Interviewer: An arginine on one of the target's helices sits between a glutamate and an aromatic ring from the binder. The target is a heavy-metal-associated domain-containing protein from Massilia, possibly just one domain of it, and the design is a 63-residue minibinder.

Target: MIHQNLQLAGVLDAAGVAKITKALRAIDGVAEAVASDGASRVGIVYDSDSTSAQEIAAVLERAGYPLHDKPKSGGGCCGACGGSGH

Starting design: SEIEVLVPKSQAKAIRAYLKSNNVLPWILRNEDNPDYVTIFIRPDGKRVTPTEEGGKVTVKVD

How do they meet?

Designer: All the structures and outcomes here are computed, with no measurement behind them. That arginine is target R62, flanked by binder E2 and F41. The binder's second strand, including W27 and L29, lies against the target, while its first helix reaches toward target E55.

Interviewer: What does R30K do in the binder?

Designer: It is predicted to be tolerated, with no real change. Binder R30, in a loop, hydrogen-bonds to the backbone of target R25, A26 and V30. Lysine loses the V30 bond but gains contact with target A26 and I27, which may compensate. The starting sequence remains the working design.

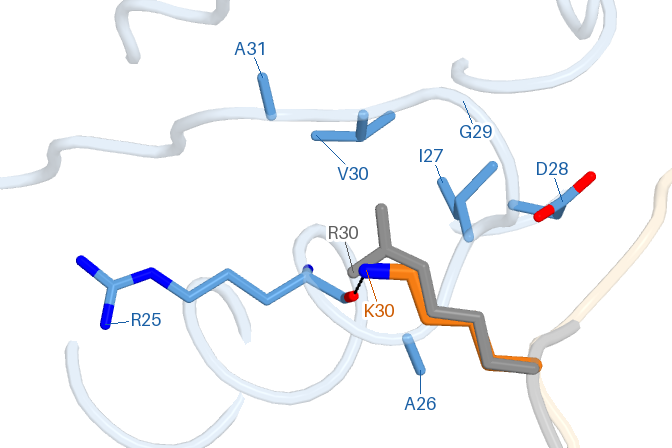
R30K near target R25, A26 and V30, with the old side chain gray, the new one orange and target residues blue. These views use one predicted model apiece and draw its polar contacts as dashes; the text goes by what most predictions agree on, which may be fewer bonds.

Interviewer: And R16W/I28R?

Designer: Predicted affinity decreases sharply, and no reliable pose emerges. Binder R16, on the first helix, bonds to the backbone of target D49, S50 and T51 and forms a salt bridge with E55, which tryptophan cannot do. Binder I28 pairs backbones with target D28. Either replacement could be responsible.

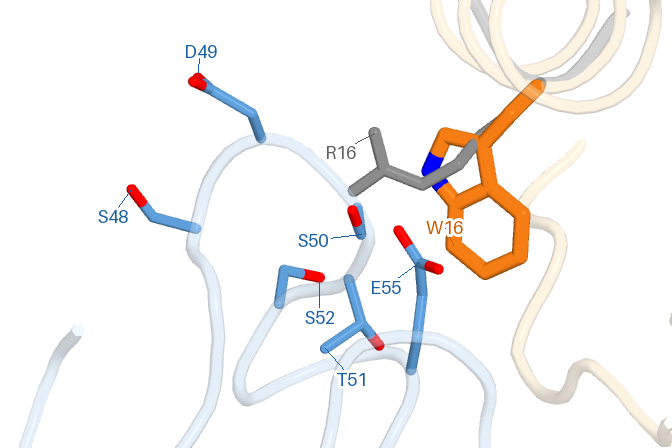
R16W laid onto the earlier pose, near target D49, S50, T51 and E55.

Interviewer: How does E2Y/L25Y/R30Q fare?

Designer: It is far less likely to bind, by the model, and its placement is uncertain. It removes binder E2's charge pairing with target R62, enlarges the loop leucine resting on target Q54 and E55, and neutralizes binder position 30. I can't separate those effects.

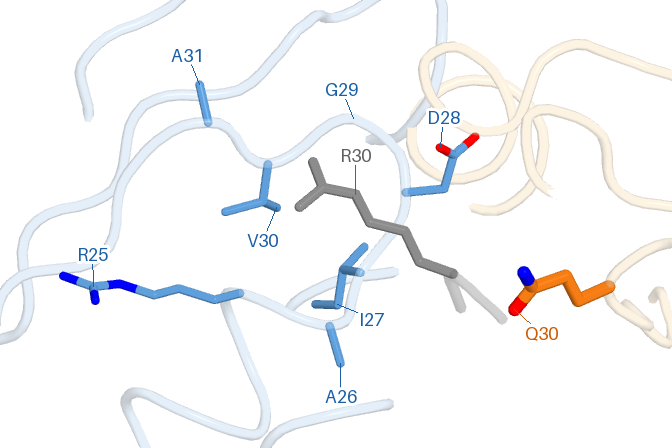
R30Q laid onto the earlier pose, beside target R25 through A31.

Interviewer: What about K20L/L29E/V60I?

Designer: That step is predicted to be severely damaging, with no dependable pose. Binder K20, on the first helix, can no longer pair with target E55 as a leucine, and L29E puts a charge where leucine lies against nonpolar target A26 and I27. Binder V60 has no stable contact to lose.

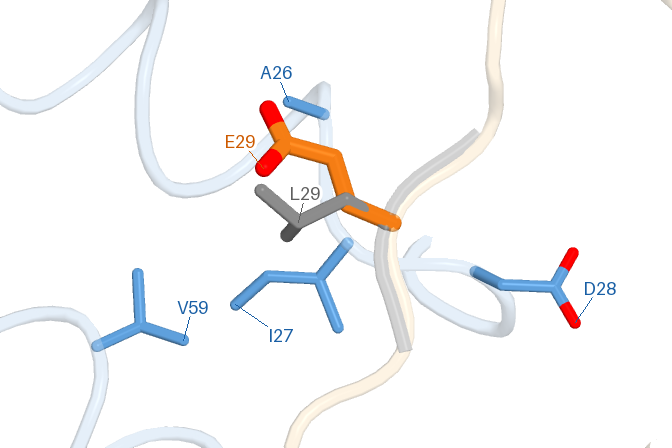
L29E laid onto the earlier pose, near target A26, I27, D28 and V59.

Interviewer: And K9R/K20L/L29E?

Designer: Again predicted affinity decreases steeply and the pose is unresolved. Binder K9 has no lasting hold on the target, so suspicion falls on the shared K20L/L29E pair, without singling out either.

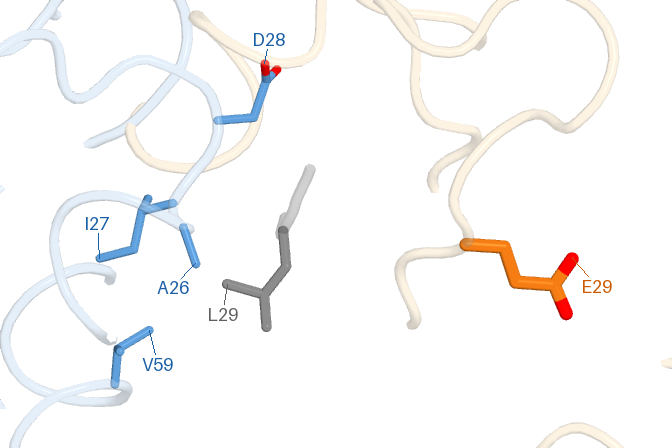
L29E from this variant, laid onto the earlier pose beside target A26 and I27.

Interviewer: What happens with K13Y/R16Q/R43V?

Designer: The variant is much less likely to bind, by the model, which cannot place it reliably. Binder K13 only grazes target D49, but R16 and the loop residue R43 pair with target E55 and E61. Removing positive charge opposite those acids is a plausible cause.

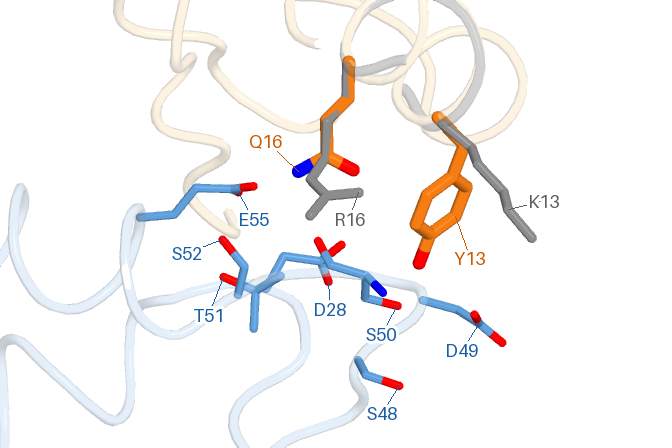
R16Q and K13Y laid onto the earlier pose, near target D49, S50 and E55.

Interviewer: How about N22Q/P26V?

Designer: It is predicted to be advantageous and becomes the working design. Binder position 22 makes no regular contact, and position 26 only brushes target E55, before and after. Binder W27 gains contact with E55, while R16 loses its bond to target T51. Valine generally suits a strand better than proline, but the contacts don't settle the cause.

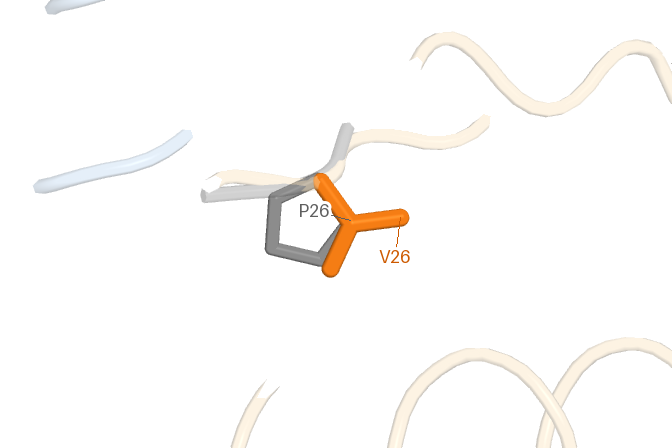
P26V, with no target residue close enough to draw.

Interviewer: And E2D?

Designer: Predicted affinity increases, so D2 joins the working design. Both acids form a salt bridge from this binder loop to target R62. The shorter aspartate may have less flexibility to give up, though the contacts show no difference.

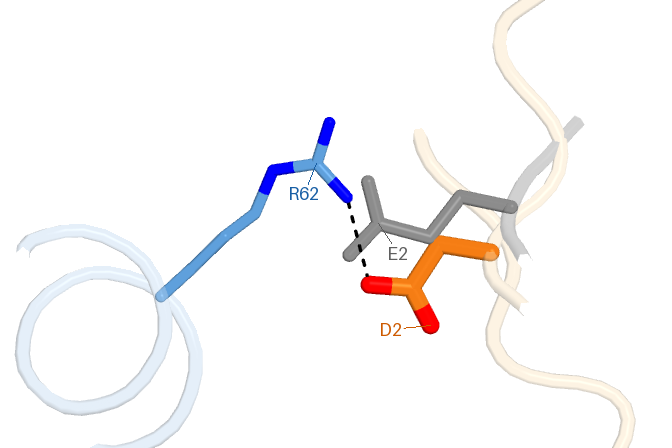
E2D beside target R62.

Interviewer: What comes of R16K/F41W/R43I?

Designer: It is predicted to be heavily damaging, leaving no trustworthy pose. Lysine keeps binder R16's charge but lacks the branched tip that suits bonding to target D49, S50 and E55 together. Tryptophan enlarges the strand residue against target R62, and isoleucine cannot pair with target E61. Any of these could contribute.

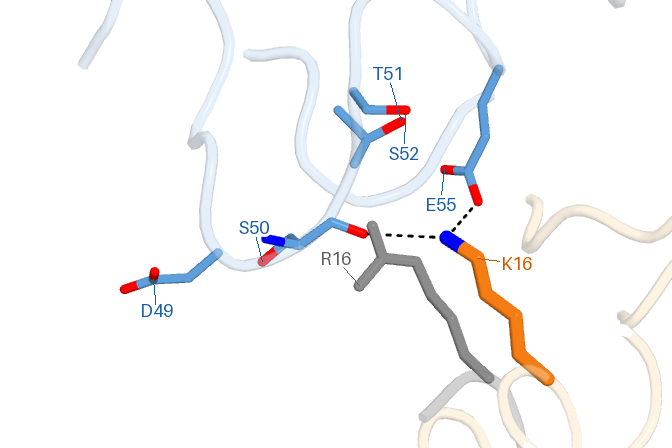
R16K near target D49, S50 and E55.

Interviewer: What about L29A alone?

Designer: The design is less likely to bind, by the model. Leucine covers target A26 and I27, whereas alanine reaches only A26. Neighboring binder R30 also loses its contact with target D28 and its bond to V30. Filling this nonpolar patch appears to support the adjoining loop too.

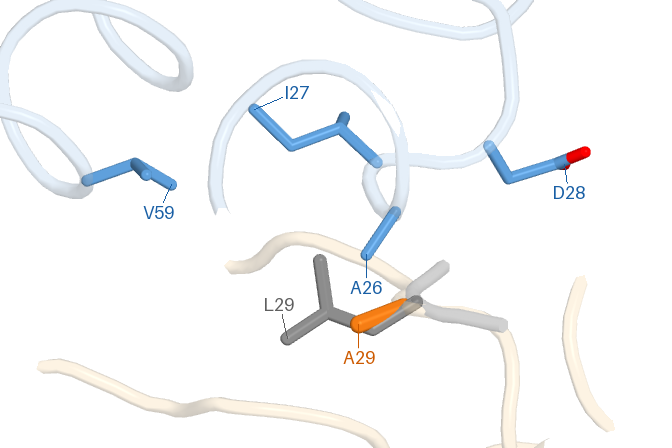
L29A near target A26, I27, D28 and V59.

Interviewer: And L29E alone?

Designer: Predicted affinity decreases. Glutamate also keeps target A26 but loses I27, and binder R30 no longer rests on target D28. Length alone seems insufficient here, probably because a carboxylate is a poor partner for nonpolar surface.

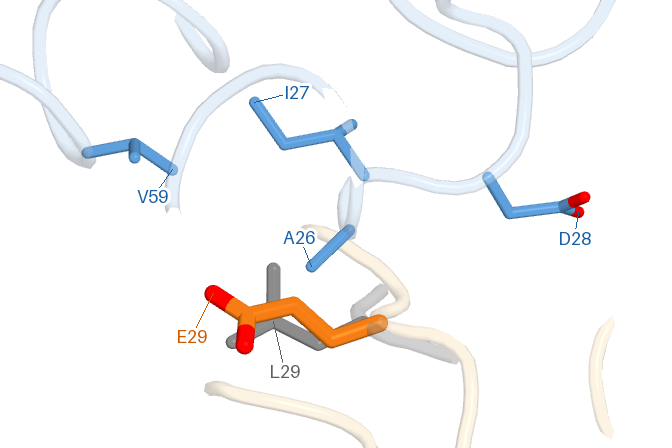
L29E near target A26, I27, D28 and V59.

Interviewer: What does P44T do?

Designer: It is predicted to be damaging. Neither residue makes a persistent target contact, so the interface offers no direct explanation. Proline may stiffen the binder loop that carries R43.

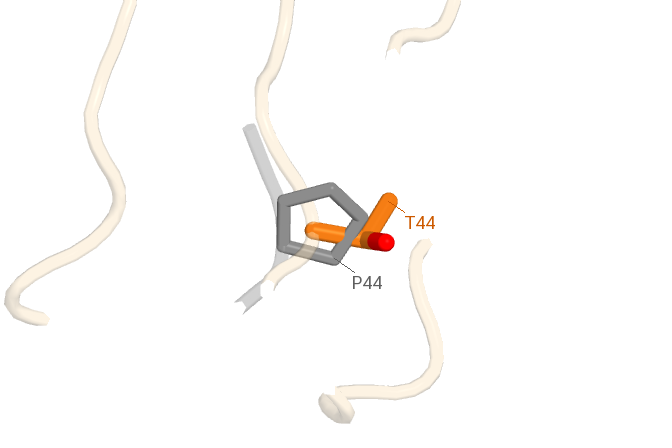
P44T, with no target residue within drawing range.

Interviewer: And D2E/L25N/L29E?

Designer: Predicted affinity decreases greatly. Binder N25 lets go of target Q54 and E55, and E29 loses target I27, although both E2 and E29 form salt bridges with target R62. Binder R16 and W27 gain some packing, but R16 loses its bond to target D49 and F41 leaves R62. An extra charge pair apparently cannot offset those losses.

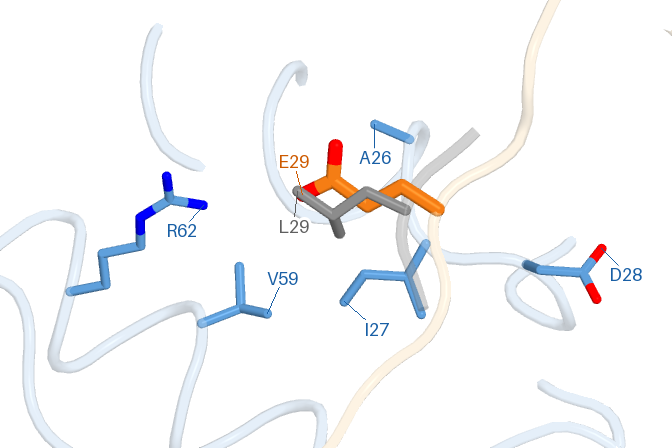
L29E near target A26, I27 and R62.

Interviewer: How does R43T come out?

Designer: It is less likely to bind, by the model. The salt bridge with target E61 gives way to a hydrogen bond with target R62. Binder F41 loses R62, while W27 picks it up and L25 reaches target A58. The long, positive side chain seems worth more than this rearrangement.

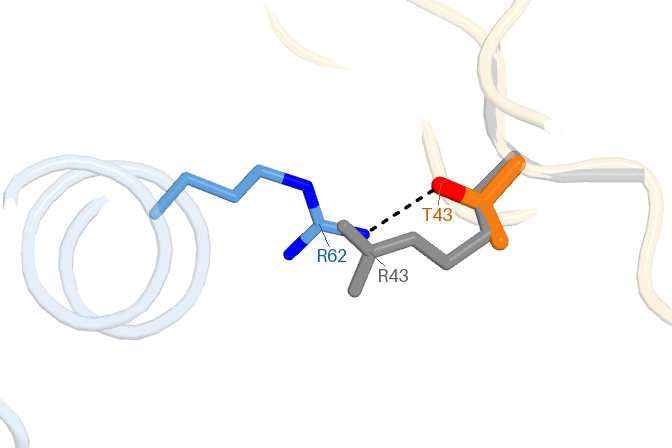
R43T near target R62, with the old binder laid onto the new pose.

Interviewer: What about R16F/W27F?

Designer: The pair is predicted to be strongly damaging, and no convincing pose results. Phenylalanine can supply neither R16's hydrogen bonds nor its charge, and offers less surface than W27 spreads over target E55, A58 and V59. Their shares of the loss are unknown.

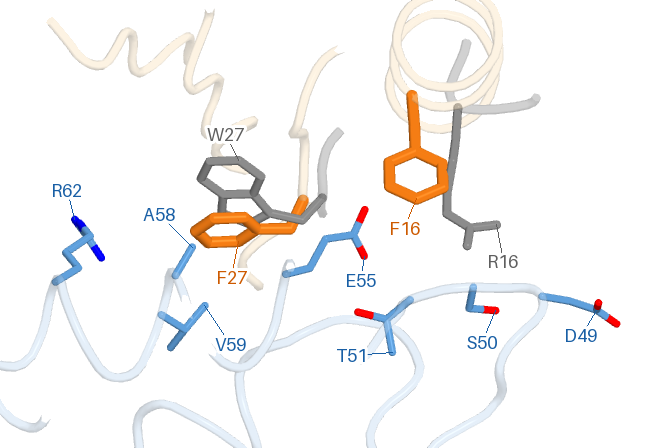
W27F and R16F near target D49, S50, E55, A58 and V59.

Interviewer: And D2I/I28T/L29V?

Designer: There is a large decrease in predicted affinity. Binder I2 merely skims target R62, with no salt bridge, and V29 reaches target A26 but not I27. Binder T28 keeps the backbone pairing and packing with target D28, and L25 gains target A58. Positions 2 and 29 are therefore the likelier causes.

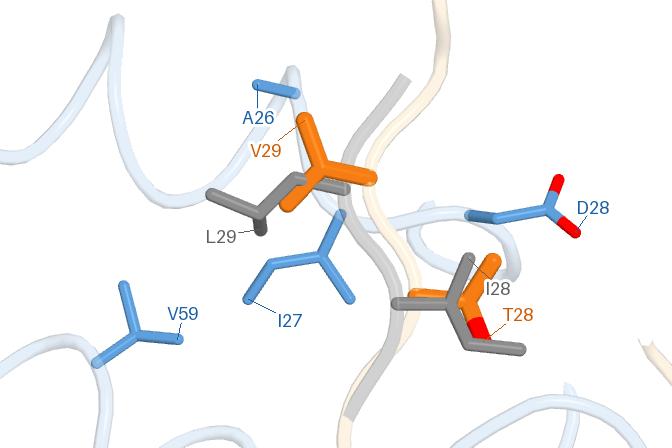
I28T and L29V near target A26, I27, D28 and V59.

Interviewer: What happens with L29F/F41Y?

Designer: The design becomes far less likely to bind, by the model, with no settled pose. A rigid ring may crowd target A26 and I27, or the added hydroxyl may fit poorly near target R62. This step cannot distinguish the two.

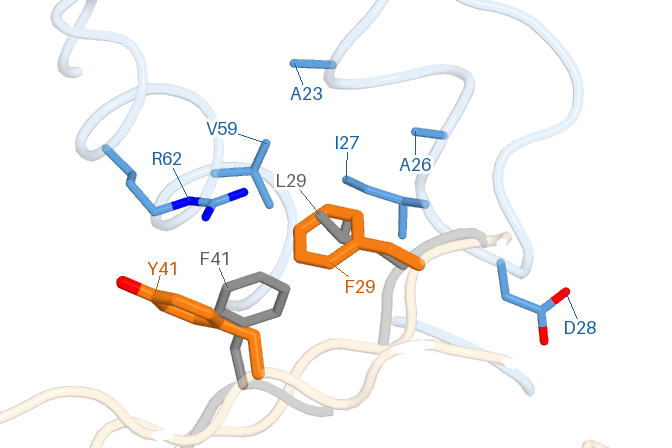
L29F and F41Y near target A23, A26, I27, V59 and R62.

Interviewer: And S10K/L29I/E53R?

Designer: The combination is predicted to be advantageous, and all of it enters the working design. Binder I29 keeps target A26 and I27, W27 adds contact with target R62, and R30 gains a bond to the backbone of target I27. Binder positions 10 and 53 make no sustained contact, though their more positive charge might suit this acid-rich site. No single replacement can take the credit.

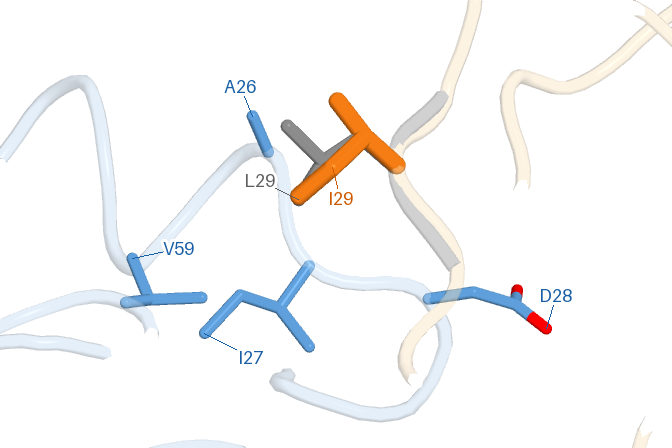
L29I near target A26, I27, D28 and V59.

Interviewer: What does D2W do?

Designer: Predicted affinity decreases sharply. Tryptophan lies against target R62 but cannot form aspartate's salt bridge. That suggests this binder position needs negative charge more than contact area.

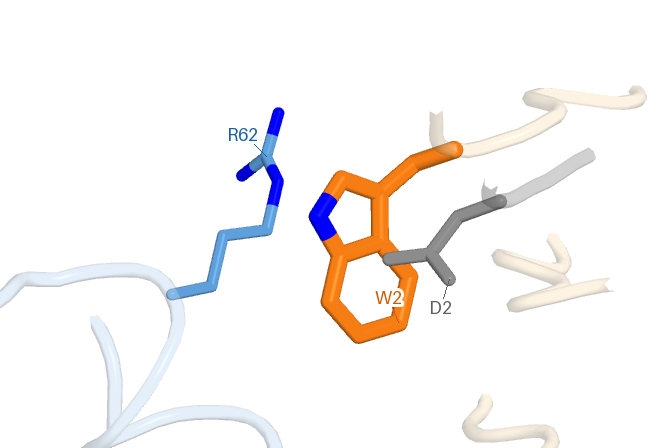
D2W beside target R62.

Interviewer: Which design comes out best overall?

Designer: The one carrying E2D/S10K/N22Q/P26V/L29I/E53R. Its modelled interface is confident, and it is predicted to bind far better than the start.

Final design: SDIEVLVPKKQAKAIRAYLKSQNVLVWIIRNEDNPDYVTIFIRPDGKRVTPTREGGKVTVKVD

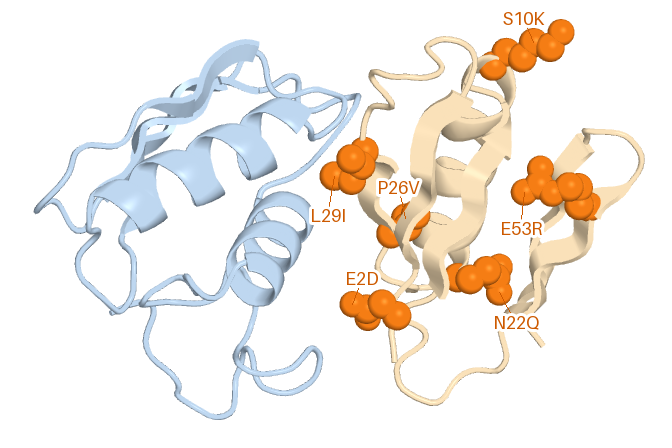
The final complex, with the target pale blue, the binder pale orange and side chains that differ from the start as orange spheres.

Interviewer: So what does this target want from a binder?

Designer: The predictions favor a nonpolar strand with well-placed charges around it. On that strand, binder W27 covers target E55, A58, V59 and R62, position 28 pairs backbones with target D28, and position 29 needs leucine or isoleucine to span target A26 and I27. Binder L25 and F41 add packing against target Q54 and E55 and against R62, respectively.

Around this, they favor an acid at binder position 2, preferably aspartate, for target R62, arginine at 43 for target E61, and arginine or lysine at 30 for the target backbone around R25 and A26. Binder R16 is worth keeping for target D49, S50 and E55, though it is only ever replaced alongside other residues. Away from the contacts, they favor keeping binder P44 and the N22Q/P26V pair. They argue against a small or acidic side chain at 29, and against giving up the salt bridges at 2 and 43 for uncharged contacts.